Our target was a DUF5666 domain-containing protein from Hyalangium minutum.

Here is the target sequence: MGPGSVVRQSAPNTEVFQGTLRALEGDRMRMVDANGYVYEFGVGQQTRIMGPEGESVSPQSLREGMPVRIVTQPGGTENEVVTLQAFNPVSASSQ

And here is the starting nanobody, numbered sequentially along its chain: QVQLQESGGGLVQPGGSLRLSCAASGTPLRSGQMGWYRQAPGKERELVASIKNPRGRAYAESVEGRFTISRDNVKNTLYLQMNSLKPEDTAMYYCRDKSSRSWGQGTQVTVSS

Folding the sequences together gives this model.
């Protein structure tokens, strides 16, 4: 990169979690994984909250029970969620 | 070689609190996933809480909101704060370091009126 360019890099030690949304309240969220364990994560103003197509969505559109994919950045400051992608629950009865 | 020593168990009335400690020697705690497990008579050992880094924590649903796992890297000690204890929390509690697959000897928690 030449002088004056800004390069932003992904954190090398990101972690991915999958489960269902249990709660999203203020600066915290909880998720339940497939084994029934409840995970706690910090969320902040830098957290990107996305719908199924990667589109930005409001936190108020999220509901308990939605499948979620969580990316965290364990280095640097804290266990804050970098991205929260929520999906609509899959309906088997819609056949 | 990691050695783990649990302490802080005891007899407590329902609704009471206990704080378990797990002191580690031989290896710093800061780099691995650790957890608290428990085993009640006649049951299989189950994971109660785990911590991978200071803020990456997970809990069994049965203890969510009542138990808190934490780690003090200066003291090389893992903690489990147990509040609002119920008789069904009665068990032998074990600390585990998943990286070395080490277990402690356990500390008994008995919740009885």
């Amino acid at each position: 990169m030449g002088p004056g360019s800004v390069v932003r890099q992904s954190a090398p030690n990101t972690e991915v979690f999958q489960g269902t949304l249990r709660a999203l309240e203020g600066d915290r969220m909880r998720m339940v994984d497939a084994n029934g364990y409840v995970y706690e994560f910090g969320v902040g103003q830098q957290t990107r909250i996305m719908g199924p197509e990667g589109e930005s969505v409001s936190p108020q559109s999220l509901r308990e029970g939605m499948p979620v994919r969580i990316v965290t950045q364990p280095g640097g400051t804290e266990n804050e969620v970098v991205t929260l992608q929520a999906f609509n629950p899959v309906s088997a009865s819609s056949q | 070689q990691v050695q783990l020593q649990e302490s802080g168990g005891g007899l407590v009335q329902p609704g009471g609190s206990l704080r378990l400690s797990c002191a580690a020697s031989g290896t710093p705690l800061r780099s691995g996933q650790m957890g608290w497990y428990r085993q009640a008579p006649g049951k299989e050992r189950e994971l109660v809480a785990s911590i991978k880094n200071p803020r990456g924590r997970a809990y069994a649903e049965s203890v969510e909101g009542r138990f808190t796992i934490s780690r003090d890297n200066v003291k090389n000690t893992l903690y489990l704060q147990m509040n609002s204890l119920k008789p069904e929390d009665t068990a032998m509690y074990y600390c585990r370091d998943k990286s070395s697959r080490s277990w402690g000897q356990g500390t008994q928690v008995t919740v009885s009126s």

Every structure and binding effect you will meet here was computed, and none was measured.

Following P54V, R55N and R57V, all in CDR2, the nanobody was predicted to bind more weakly. In the parent sequence, P54 grazed the target's N79, the backbone of R55 hydrogen-bonded to that same residue, and R57 paired backbone to backbone with the target's E40. The mutant could not be placed reliably, so we cannot say which mutation did the harm. We kept the starting sequence.

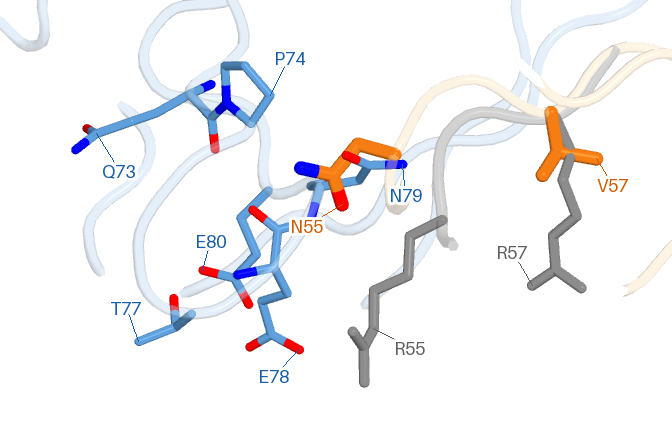
R55N and R57V near target T77, E78 and N79, with the mutant laid onto the earlier pose, old side chains in gray, new ones in orange and target residues in blue. In every panel, a dashed line is a polar contact in that particular model; the discussion ignores those that don't recur across predictions.

The next mutant carried R55F, G56S and R57Y, and it was predicted to bind far more weakly than the parent sequence. Both arginines became aromatics, and the glycine, which had brushed the target's N79, acquired a side chain. Losing positive charge near an acidic surface may have mattered, as may losing glycine's flexibility, but there was no dependable model to check. All three were dropped.

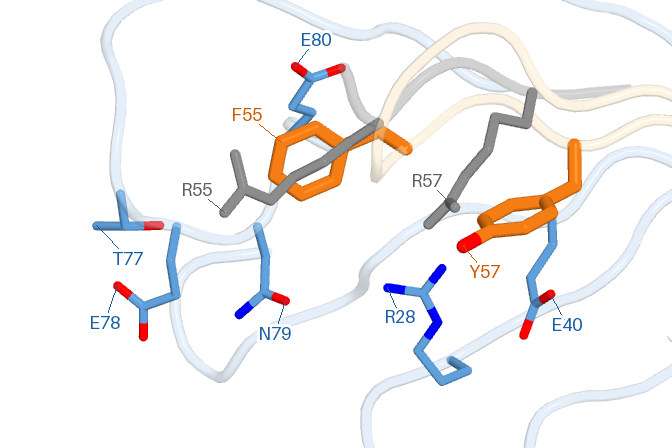
R55F and R57Y, shown with target R28, E40, N79 and E80.

Introduced on its own, P54S lowered the predicted affinity. The proline had only a marginal contact with the target's N79, which hardly explains the loss, and the mutant's position on the target was uncertain. Proline restricts the backbone, so perhaps serine left CDR2 less well organized in this setting. The parent sequence stayed as it was.

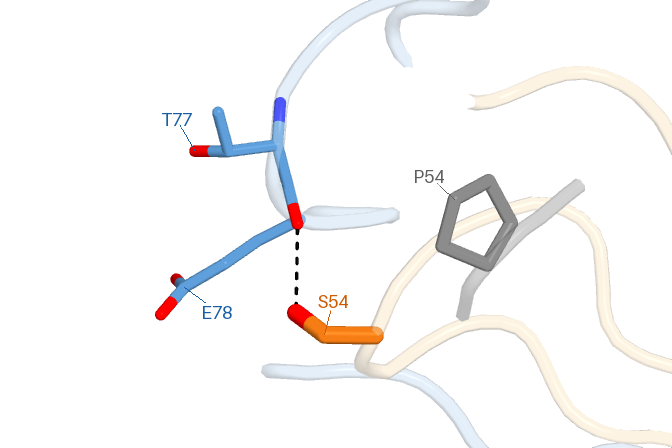
P54S beside target T77 and E78.

For Y59I, predicted binding was about steady. The tyrosine had rested against the target's E40 while its backbone hydrogen-bonded to that of the target's V38. Isoleucine gave up the contact with E40 but kept the backbone pairing, which suggests that the main chain mattered more here than the ring. With nothing gained, the tyrosine stayed.

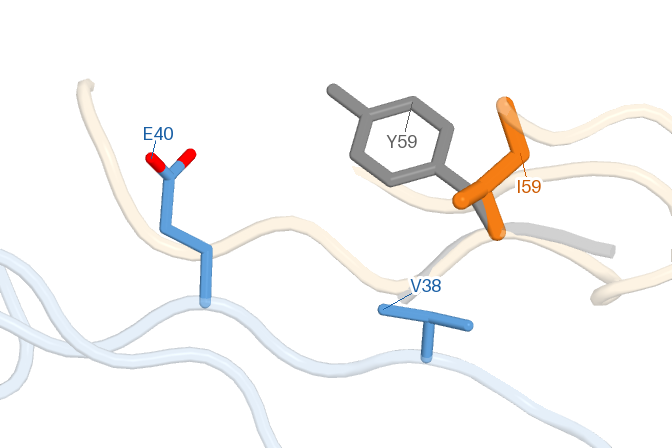
Y59I with target V38 and E40.

Together, N53S, P54S and A58G were a large loss for predicted binding. N53 had hydrogen-bonded to the target's N79, P54 had just reached it, and A58 had sat against the target's Y39. Each replacement was smaller or more flexible, so the loop may have lost both contact and shape, although no trustworthy pose emerged to show it. This mutant was set aside.

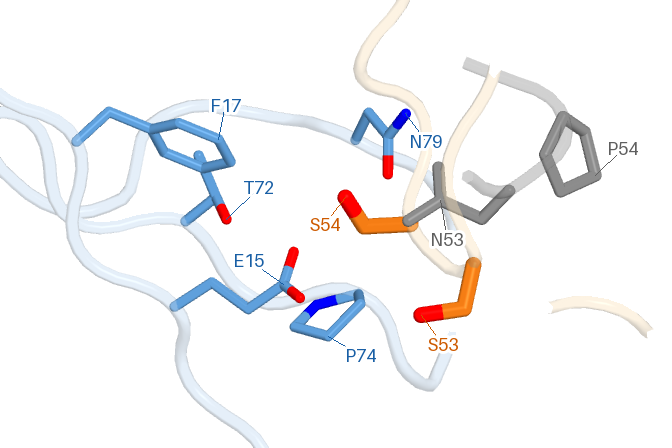
N53S and P54S near target E15, F17 and N79, with the mutant laid onto the earlier pose.

Judged against the parent sequence, G56D conferred greatly diminished binding in the prediction. The glycine had only skimmed the target's N79, and the mutant found no convincing placement. Aspartate holds a negative charge close to the backbone, and the target's E40 and E80 lay nearby, so repulsion is one possible reading. We kept the glycine.

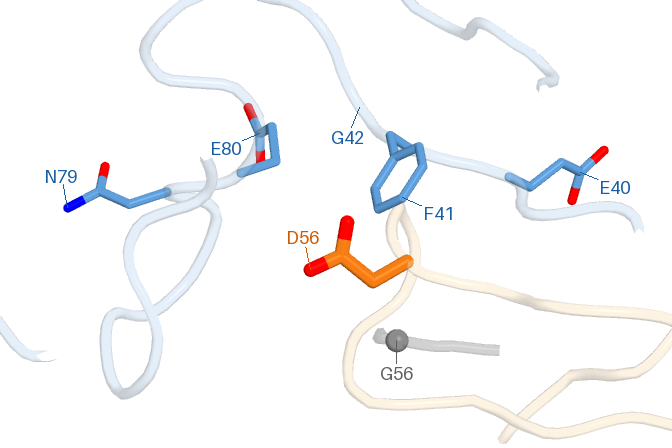
G56D among target E40, F41, N79 and E80.

Following R55Q and R57E, the nanobody was expected to bind much more weakly. The arginines had made their hydrogen bonds to the target's N79 and E40 through the backbone, something the replacements could in principle also do. But the pair removed positive charge and put an acid next to E40, which may have been unfavorable. The modelled pose was too uncertain to tell, and neither mutation was retained.

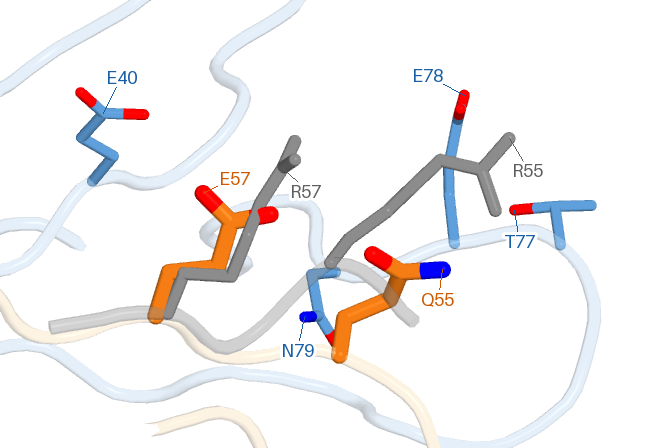
R55Q and R57E near target E40, E78 and N79, with the mutant laid onto the earlier pose.

Then came P54S with A58I, and this mutant was predicted to bind more strongly than the parent sequence. S54 lightly touched the target's T77, where proline had lightly touched N79. At position 58, alanine had reached only the target's Y39, whereas isoleucine lay against both Y37 and Y39. Remember that P54S alone had been a loss, so the credit goes to adding isoleucine, presumably because it covered more of those aromatic rings. This mutant became the parent sequence.

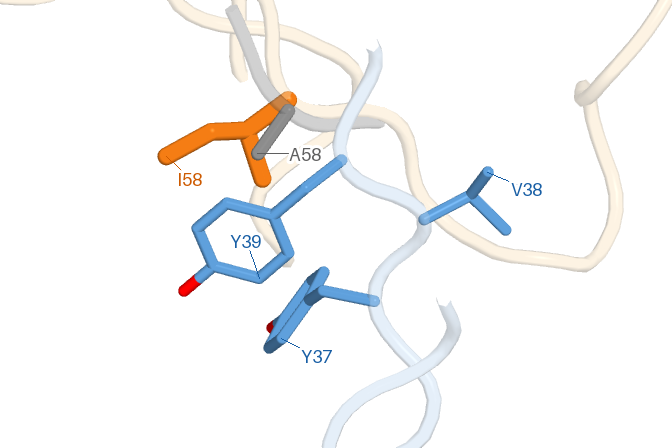
A58I with target Y37, V38 and Y39.

Introduced into that new parent, I58L badly compromised the predicted affinity. Leucine is just as large and as hydrophobic as isoleucine, yet the mutant could no longer be positioned with any certainty. Isoleucine branches right next to the backbone, which suits an extended strand and may have given a better fit against the target's Y37 and Y39. We stayed with isoleucine.

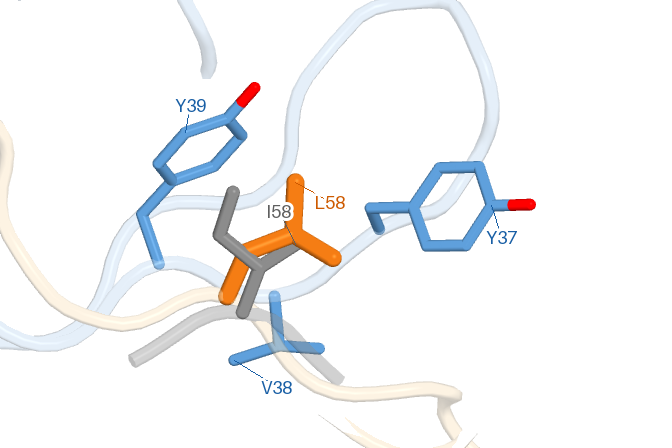
I58L alongside target Y37, V38 and Y39.

For R55Y with G56E, computed binding was essentially unchanged. In this parent, R55 had grazed the target's E78, and G56 its E40 and N79. Y55 now paired backbone to backbone with the target's G42 and leaned on G42, E78 and E80. E56 met the target's F41 but brought its charge close to the target's E15, while the nanobody's E64 lost its packing against the target's R22. Gains and costs may have cancelled, and evidently an acid at 56 could be accommodated in some settings. Neither mutation went forward.

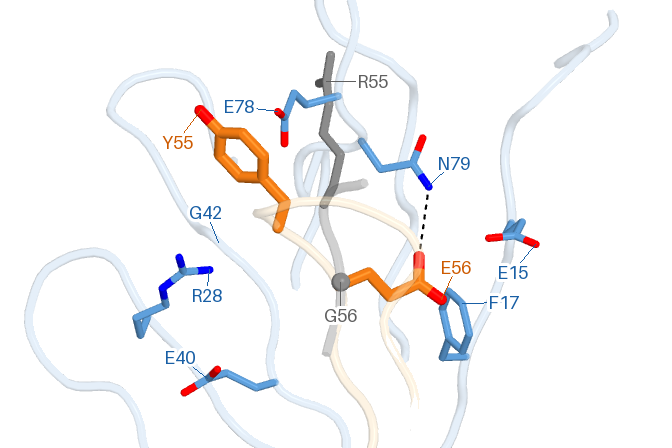
R55Y and G56E with target E15, G42 and E78, with the old binder laid onto the new pose.

The combination of K52Y, I58A and Y59R was a predicted loss for binding. K52 had been in slight contact with the target's E15, I58 had covered its Y37 and Y39, and Y59 had paired with the backbone of its V38. Going back to alanine at 58 plausibly surrendered the earlier gain, but with three mutations and no reliable pose, we cannot divide the blame. The parent sequence was unchanged.

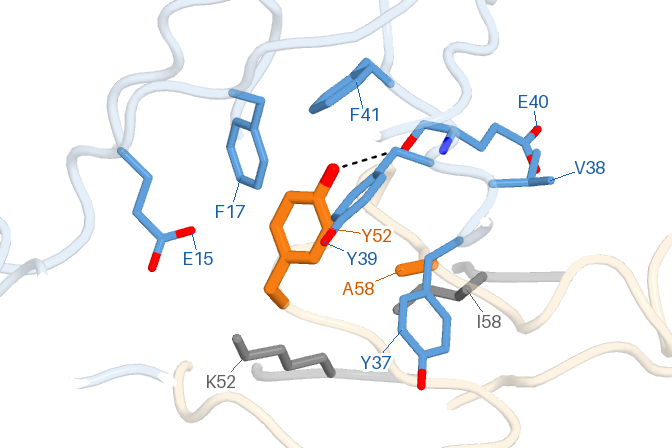
K52Y and I58A, shown with target E15, F17, Y37 and Y39.

Judged against the parent sequence, G56T, R57K and Y59F conferred greatly improved predicted binding. Where glycine had made only glancing contacts, T56 nestled against the target's F41 and hydrogen-bonded to its E80 through both backbone and side chain. Threonine suits such a spot, offering a methyl group to a ring and a hydroxyl to an acid. K57 kept the backbone pairing with the target's E40 and shed the arginine's close approach to the like-charged target R28. F59 stayed paired with the target's V38, though the nanobody's E64 lost its packing against the target's R22. No mutation was isolated, so the credit is shared, and all three entered the parent sequence.

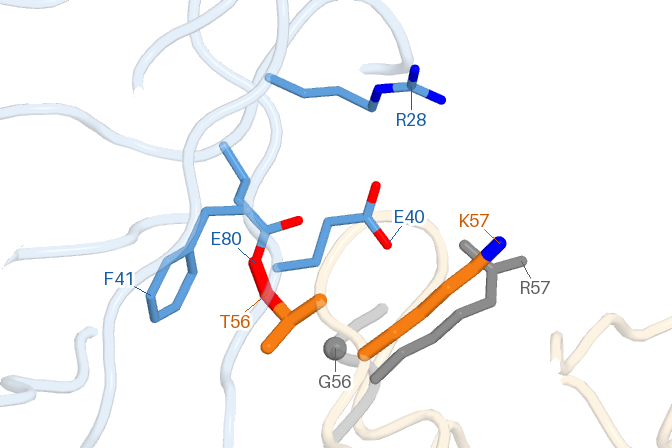
G56T and R57K with target R28, E40, F41 and E80.

Following R55V, T56N and F59I, the nanobody was predicted to bind less strongly, and its pose shifted. R55 had lain along the target's T77 and E80, whereas valine met its R28. N56 only brushed the target's E40 and F41, without threonine's bonds to E80. I59 kept the backbone pairing with the target's V38 and added side-chain contact there. In the framework, L47 and A60 gained contacts with the target's Y37, and E61 with its G36, but these apparently did not make up for the losses. We discarded this mutant.

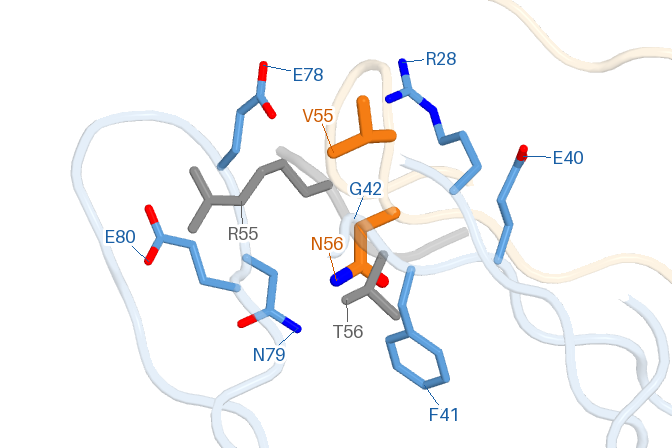
R55V and T56N, shown with target R28, E40, F41 and E80.

I58L came up again, now in the parent carrying T56, and this mutant was predicted to bind more weakly. Leucine still contacted the target's Y37 and Y39. The visible change was two residues away, where the nanobody's T56 lost its hydrogen bonds to the target's E80. We can infer that the shape at 58 helped position the neighboring part of the loop. Isoleucine remained.

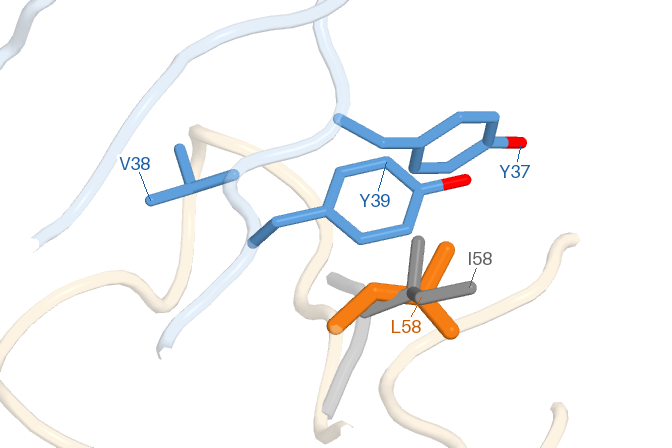
I58L next to target Y37, V38 and Y39.

Introduced together, R55Q, K57L and I58Y sharply reduced the predicted affinity. They replaced the arginine lying against the target's T77 and E80, the lysine paired with its E40, and the isoleucine on its Y37 and Y39. Tyrosine may have been too bulky at 58, but that is a guess, since the mutant had no well-defined placement. None was carried forward.

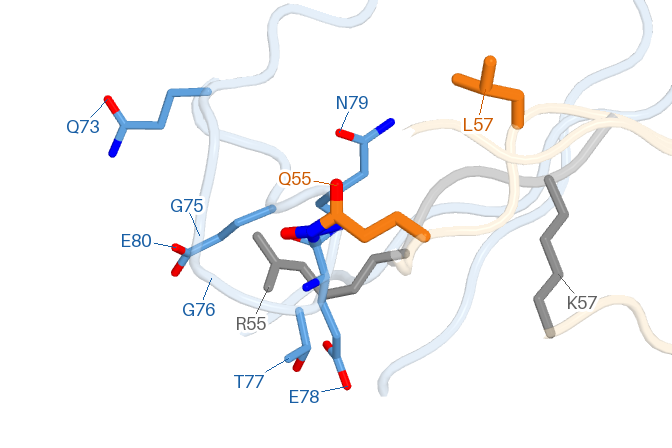
R55Q and K57L near target T77, E78, N79 and E80.

For I58H, predicted binding was far lower. Histidine still lay against the target's Y37 and Y39, and the nanobody's T56 even gained contact with the target's F17. But as with leucine, T56 lost its hydrogen bonds to the target's E80. A flat, more polar ring was probably a poor substitute for isoleucine, so merely touching the tyrosines was not enough. The parent sequence stood.

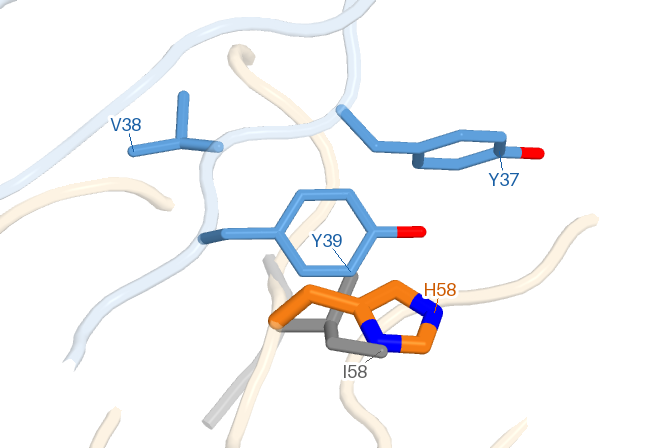
I58H with target Y37, V38 and Y39.

R55N was a gain for predicted binding. The long arginine had rested against the target's T77 and E80, whereas the shorter asparagine hydrogen-bonded to the backbone of T77. A compact amide seems to have suited that target loop. You saw this mutation in the first mutant, which lost ground, but there it had two companions and a different parent. Here it stood alone, and we kept it.

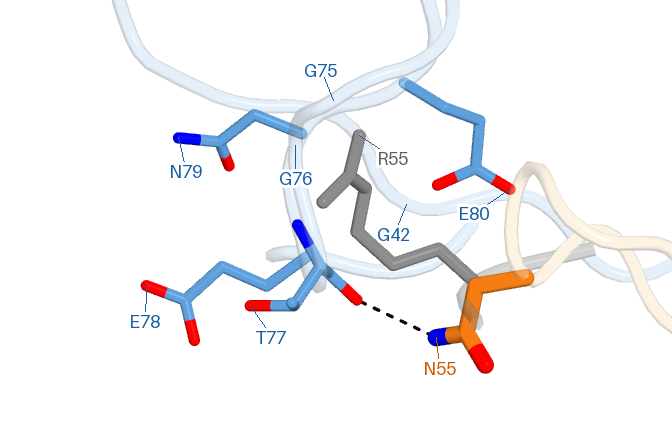
R55N beside target G76, T77 and E80.

That mutant was the best overall, with a confidently modelled interface and predicted binding far stronger than at the start. It carried P54S, R55N, G56T, R57K, A58I and Y59F.

Here is its sequence: QVQLQESGGGLVQPGGSLRLSCAASGTPLRSGQMGWYRQAPGKERELVASIKNSNTKIFAESVEGRFTISRDNVKNTLYLQMNSLKPEDTAMYYCRDKSSRSWGQGTQVTVSS

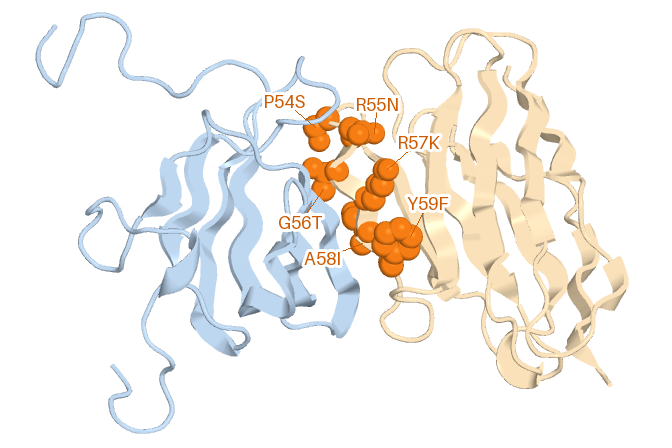
The final complex, with the target in pale blue, the nanobody in pale orange and side chains that differ from the start as orange spheres.

So what does this target want? The predictions favored a CDR2 running alongside its strand, with the backbones of binder positions 57 and 59 paired to target E40 and V38. Lysine and phenylalanine served there, and 59 also tolerated tyrosine and isoleucine. Between them, position 58 favored isoleucine, hydrophobic and branched near the backbone, against target Y37 and Y39. Position 56 did best as threonine, touching target F41 and hydrogen-bonding to E80, and 55 as asparagine, reaching the backbone of target T77.

Around that core, the final model used binder K52 in a salt bridge with target E15, and binder L47 against target Y37. The binder's acidic E61 paired with target R22, and its E64 with R22 and R30. Of these supporting positions, only 52 was varied, and never alone.

The predictions argued against leucine, histidine or a return to alanine at 58, aspartate at 56, and serine at 54 on its own. Mutants that swapped the basic residue at 57 for a neutral or acidic one also fared poorly, though always with other mutations present. And once binder T56 had engaged target E80, every modelled mutant seen to lose those hydrogen bonds was predicted to bind more weakly, whatever it gained elsewhere.